# Designing a minibinder for an eL8/eL30-family protein

The target is a Bacillota protein with an eL8/eL30/eS12/Gadd45 domain, a fold commonly associated with RNA binding.

Target sequence: MNRNWLNFLGLALSAGAVLTGEQLVVQAVQNKKVYLVIVAEDTGENTYKKVTDKCKFYNIPCIQKAQSDELGHALGKDFRKVVGITDPNFAKALVKKMDA

Starting binder, 70 residues: DDDDEIFERFFDAIRNGEDANEVARRIAGSFTRRRALMFARRYIAENDDDDDDDRIIEAFLILIRNARSD

Structure prediction before any mutation:
Amino acid sequence: MNRNWLNFLGLALSAGAVLTGEQLVVQAVQNKKVYLVIVAEDTGENTYKKVTDKCKFYNIPCIQKAQSDELGHALGKDFRKVVGITDPNFAKALVKKMDA
Amino acid sequence: DDDDEIFERFFDAIRNGEDANEVARRIAGSFTRRRALMFARRYIAENDDDDDDDRIIEAFLILIRNARSD
Repeated sequence: MNRNWLNFLGLALSAGAVLTGEQLVVQAVQNKKVYLVIVAEDTGENTYKKVTDKCKFYNIPCIQKAQSDELGHALGKDFRKVVGITDPNFAKALVKKMDA
Repeated sequence: DDDDEIFERFFDAIRNGEDANEVARRIAGSFTRRRALMFARRYIAENDDDDDDDRIIEAFLILIRNARSD
């Protein structure tokens, strides 16, 4: 429901700074090509554990926030459960907006 | 640079309380999507503590949606 950071996520997508999907995001975490991972609140336990364990191992910030339909709508999709931010400036600004 | 002057006015208008939709649509015909994104990326990289940040981000979204195709 905080539309400010979801609007910002939409801007990041337009700028080409967003990856979506568990497989692509985990791959980017392993290659250290993402600077922030967002996991939807309604993500299943297996996916959540896999993603957060990888983020912890590779020292990538991982935040659980929003429902998958909220993430999806911000990104022009129906549902998205795992989102990666591939630009450090967008990631820094987004973390700040999400902590507010 | 003509783009720099236009964006200076864009920022000033937003900071002076003008509506984000009106400001963005006023200049949308002047920019391609690529150039609008370049300025948005520059804003994100350079600006951290702007009181009007949320309205500026909204204006960039509207601008990018209404900009000319590349």

The site joins two helical stretches of the target, N4 to A15 and N89 to K97. Its hydrophobic residues include F8, L11 and F90, with lysines along one edge. The binder faces it with helices 3 and 4 and the acidic loop between them.

All structures and binding outcomes here are computed predictions, with nothing measured. Each round changes the parent sequence, meaning the best design so far, and is judged against it.

## Helix 4 and the acidic loop

We begin with E58->S, at a helix 4 residue with no steady target contact. What this does to predicted binding is essentially nothing. Serine makes no steady contact either, which probably explains the indifference, and the parent stays.

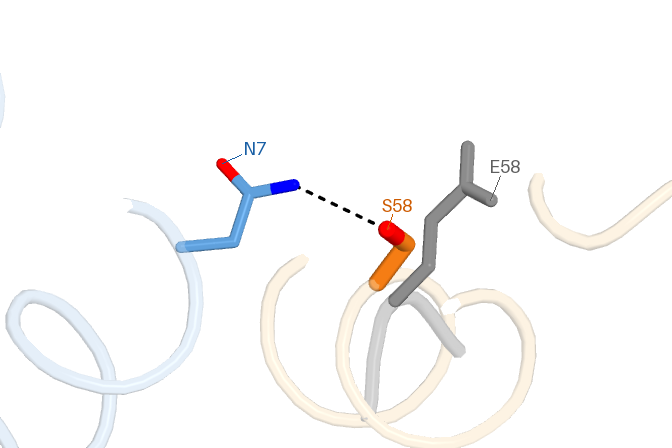
Binder change E58->S near target N7, with the old side chain gray, the new one orange and target residues blue. These views use one predicted model apiece and draw its polar contacts as dashes; the text counts only contacts that most of the models share.

Next is A40->P/D54->G. A40, in helix 3, grazes target L11, while D54, in helix 4, hydrogen-bonds to target N4 and forms a salt bridge with target K97. The pair is predicted to worsen binding greatly, leaving no reliable pose. Proline and glycine both tend to destabilize helices, and glycine also removes the charge, so either could be responsible.

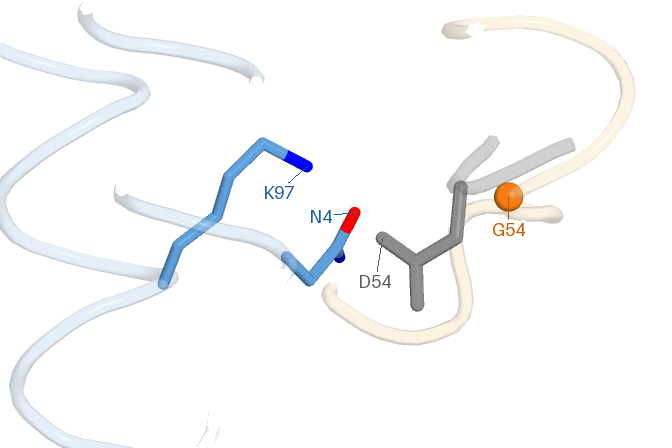
D54->G with target N4 and K97.

D48->I/D49->E alters two loop residues that form salt bridges with target K96. Predicted affinity is compromised, and the binder's placement becomes uncertain. Losing one charge and moving the other may weaken the attraction to this lysine.

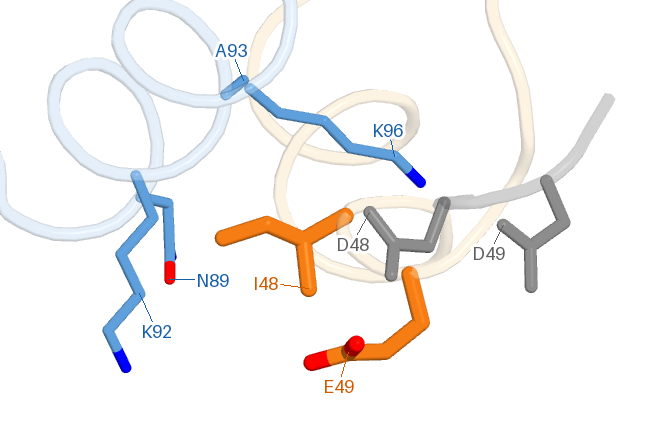
D48->I/D49->E with target N89, K92, A93 and K96.

D52->I replaces a loop residue with no steady target contact. What this does to modelled binding is improve it greatly, and the variant becomes the parent sequence. The I52 backbone hydrogen-bonds to target K97. Binder A45 and D48 gain contact with target N89, although salt bridges from D48 and D53 and the contact between I57 and target L11 disappear. Since the new bond at position 52 uses the backbone, isoleucine may work by reshaping a loop crowded with negative charge.

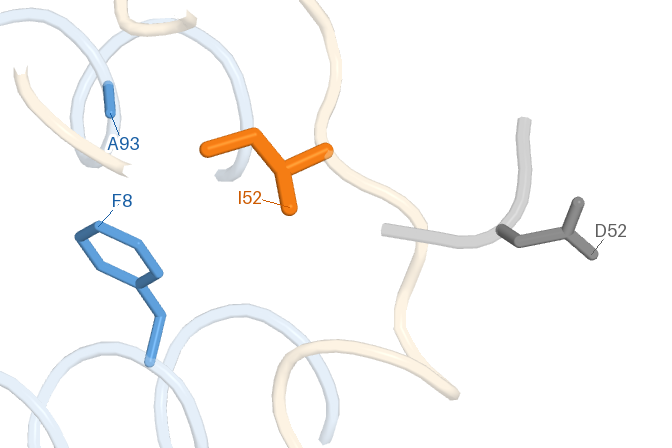
D52->I with target F8 and A93, the old binder laid onto the new pose.

Consider D51->L/I64->F, where loop residue D51 pairs with target K97 and I64, in helix 4, brushes target L11. Predicted binding worsens. L51 rests against target K97 and A100, and F64 against target L11 and S14, but this packing may not repay the lost salt bridge.

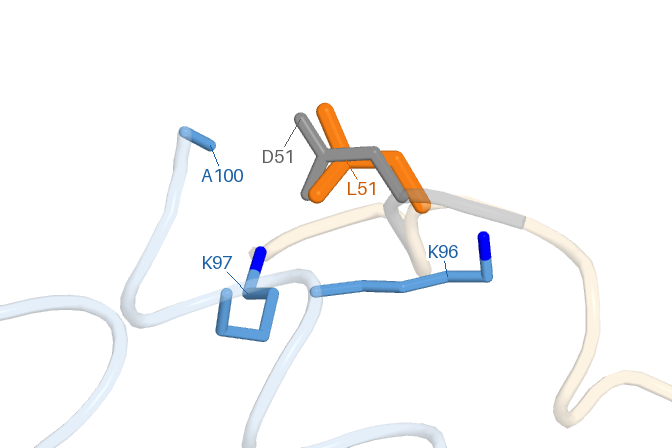
D51->L with target K96, K97 and A100.

## The face opposite target L11, S14 and A15

In L37->F/F60->Y, helix 3 residue L37 lies against target S14 and A15, and helix 4 residue F60 against target L11. The variant's predicted affinity is severely compromised, with no dependable pose. A bulky ring at 37 or a hydroxyl at 60 may fit this close packing poorly.

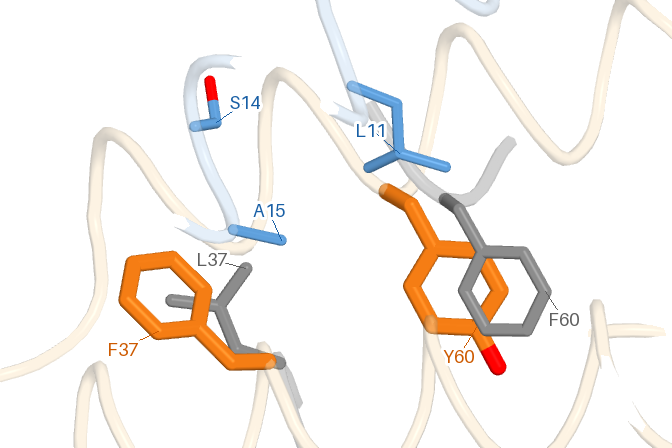
L37->F/F60->Y with target L11, S14 and A15.

L37->H/A45->N changes the same leucine along with a helix 3 alanine that touches target N89. The effect on computed binding is a large reduction, and the complex cannot be placed with confidence. Both replacements add polarity at packing positions, a plausible cost that we cannot assign to either alone.

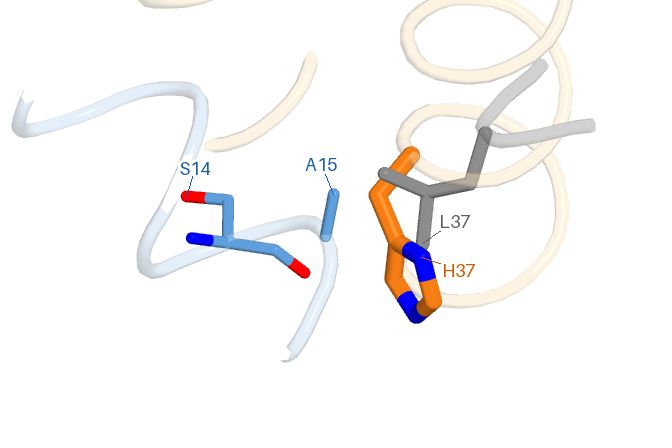
L37->H with target S14 and A15.

Now take L61->K, at a helix 4 residue nestled against target N7 and L11. This single change is predicted to make binding far worse, and no clear pose emerges. Lysine probably puts a charge where the interface needs a hydrophobic side chain.

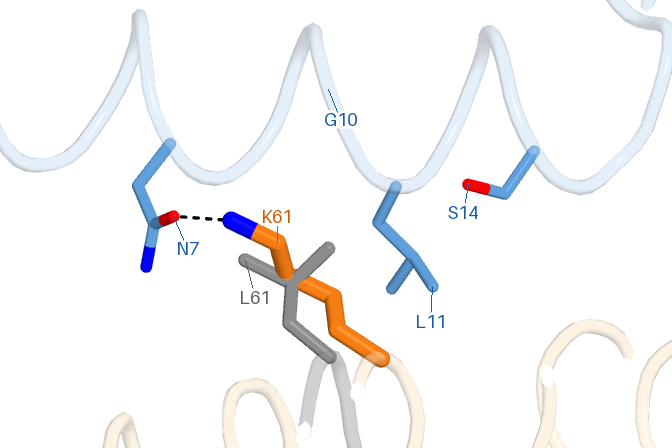
L61->K with target N7, G10, L11 and S14.

## Helix 3 and the loop, opposite target N89 and F90

The next round is R41->A/I57->M. R41, in helix 3, hydrogen-bonds to the backbone of target A15 and packs against target F90; I57, in helix 4, touches target N7, F8 and K97. Modelled affinity falls sharply. The binder shifts, bringing A41 against target N89 and F90 and M57 against target F8 and L11, while binder residues 44, 45 and 48 lose interactions with target N89. Losing arginine's hydrogen bond may let the helix slide, though methionine could contribute.

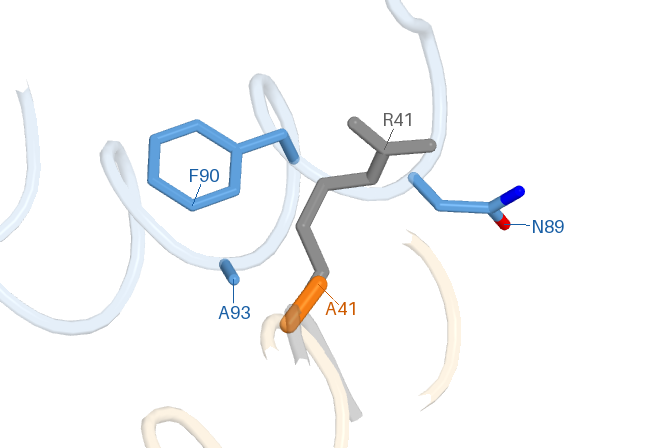
R41->A with target N89, F90 and A93, the old binder laid onto the new pose.

R41->I/D51->Q replaces that arginine and the loop's salt bridge to target K97. What it does to predicted binding is reduce it greatly, leaving the pose unresolved. Isoleucine cannot make arginine's side-chain hydrogen bond and glutamine has no charge, so two polar anchors are probably lost together.

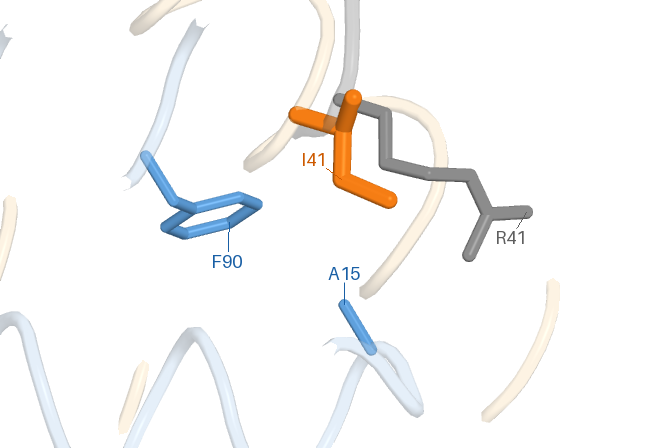
R41->I with target A15 and F90.

Consider D48->P, at a loop residue that now hydrogen-bonds to target N89 and leans on target K92. Binding is expected to worsen. Proline only skims target N89, K92, A93 and K96, perhaps because its constrained backbone sits poorly just after helix 3.

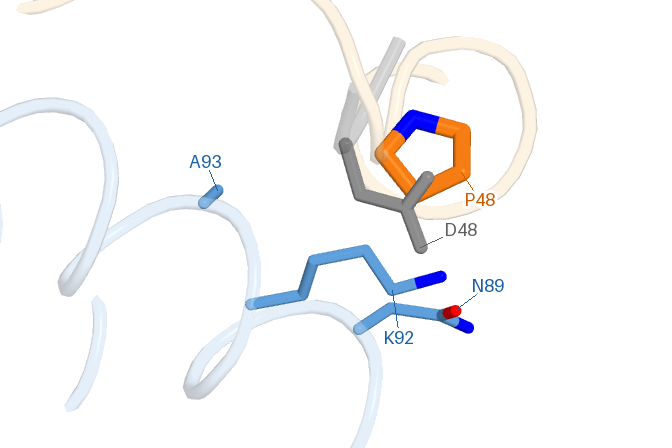
D48->P with target N89, K92 and A93.

In A20->P/I44->V, A20 lies in helix 2 without steady target contact, while I44, in helix 3, packs against target F8, N89 and F90. Predicted affinity is improved, and both changes enter the parent sequence. V44 keeps the same partners and P20 gains none, so the contacts do not explain the gain.

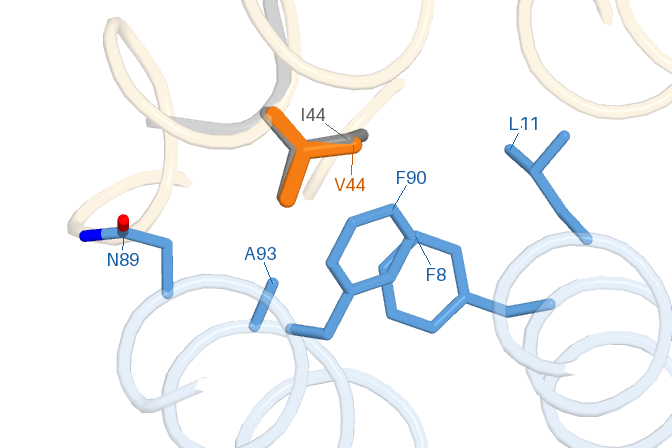
I44->V with target F8, L11, N89, F90 and A93.

R41->A/D49->L changes the arginine, which here also pairs with target D87, and a loop aspartate now paired with target K92. The predicted effect is a large loss of binding, with no trustworthy pose. Removing two salt bridges and a hydrogen bond is a likely cause.

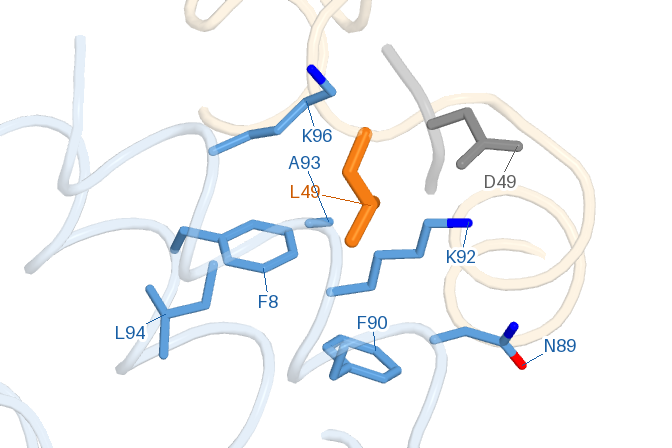
D49->L with target F8, N89, F90, K92, A93, L94 and K96, the variant laid onto the parent's pose.

Now take D50->G, at a loop residue that only grazes target K96. It leaves predicted binding about where it was, and the parent stays. Glycine makes the same glancing contact. Nearby, binder D48 replaces D49 as the salt-bridge partner of target K92 and D51 loses its bridge, suggesting that the loop can rearrange at little cost.

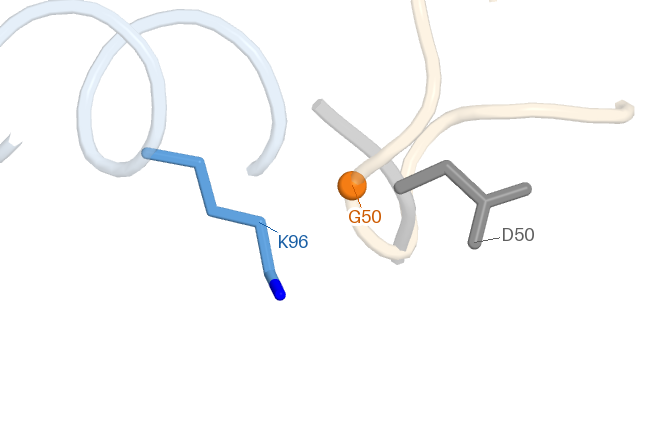
D50->G with target K96.

A40->V/D48->A changes the alanine that brushes target L11 and the aspartate hydrogen-bonded to target N89. Modelled affinity is improved, and both changes join the parent sequence. V40 packs against target L11, A48 still touches target N89 and K92, and binder I64 reaches target S14. Valine may fill spare room, but neither change is tested alone. The hydrogen bond from position 48 appears dispensable here.

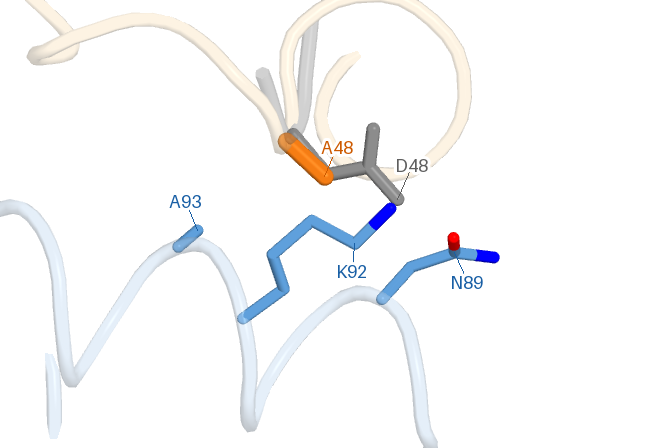
D48->A with target N89, K92 and A93.

## Along helices 3 and 4

E46->R reverses a helix 3 charge that has no steady target contact. What this does to computed binding is essentially nothing, so the parent stays. Arginine also finds no partner, probably because the position faces away from the site.

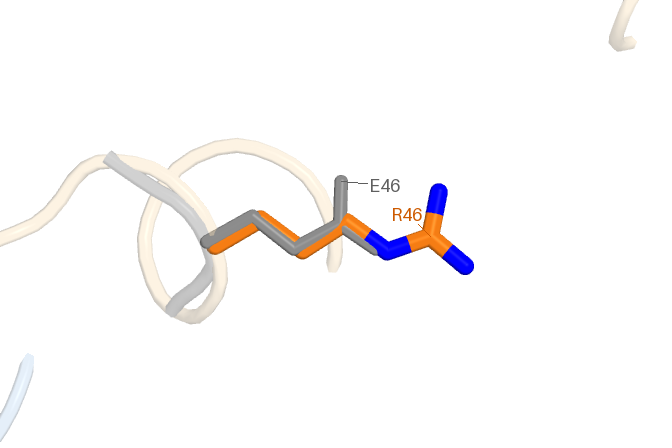
E46->R, with no target residue close enough to be drawn.

Consider L37->I/I57->T, where L37 touches target S14 and A15, and I57 touches target N7, F8 and K97. Predicted binding is about unchanged, and the parent is kept. I37 retains only target A15, while T57 packs against target N7, F8 and L11. Threonine's branched shape may stand in for isoleucine's.

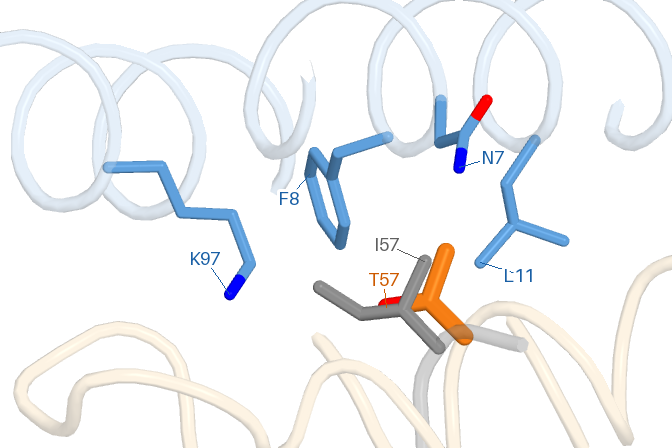
I57->T with target N7, F8, L11 and K97.

L37->I by itself tests the leucine beside target S14 and A15. Predicted affinity is conserved, and the parent again stays. As in the previous round, contact with target S14 goes and binder R41 pairs with target D87, so these effects may offset each other. It also follows that threonine at 57 is probably close to neutral.

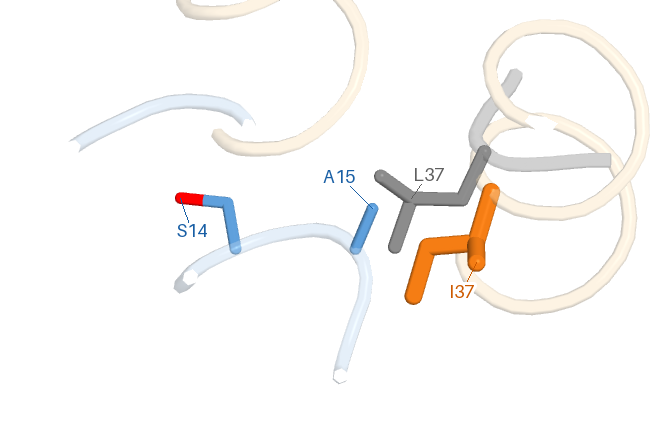
L37->I with target S14 and A15.

## The whole interface

The best design carries A20->P/A40->V/I44->V/D48->A/D52->I. It is predicted to bind far better than the starting binder, with a confidently modelled interface.

Final sequence: DDDDEIFERFFDAIRNGEDPNEVARRIAGSFTRRRALMFVRRYVAENADDDIDDRIIEAFLILIRNARSD

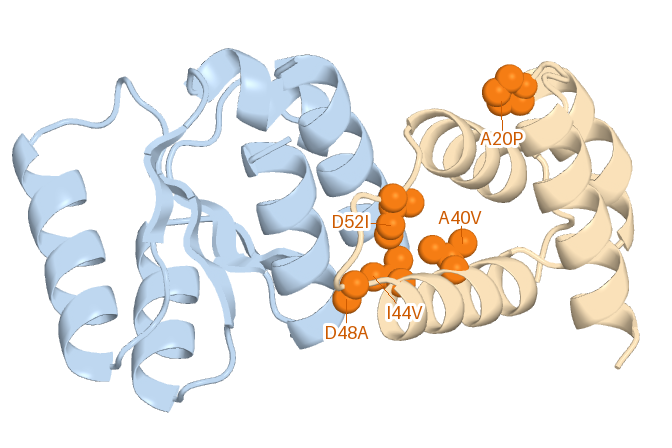
The final complex, with the target pale blue, the binder pale orange and side chains that differ from the start as orange spheres.

The predictions favor a hydrophobic binder face over target F8, L11, A15 and F90: leucine or isoleucine at 37, valine at 40 and 44, isoleucine or threonine at 57, phenylalanine at 60 and leucine at 61. Small alanines at binder positions 45 and 48 suit target N89.

Around that face, they favor binder R41 reaching the backbone of target A15, and aspartates at 49, 51 and 54 facing target K92 and K97. Every variant replacing one of these residues is predicted to bind worse, though each also carries a second change. The loop need not be uniformly acidic: isoleucine at 52 gives the clearest predicted gain, and positions 46, 50 and 58 in and around it tolerate the changes tried.

The clearest things to avoid are lysine at 61 and proline at 48. Rings at 37, and proline at 40 with glycine at 54, also look unfavorable, on the weaker evidence of paired changes.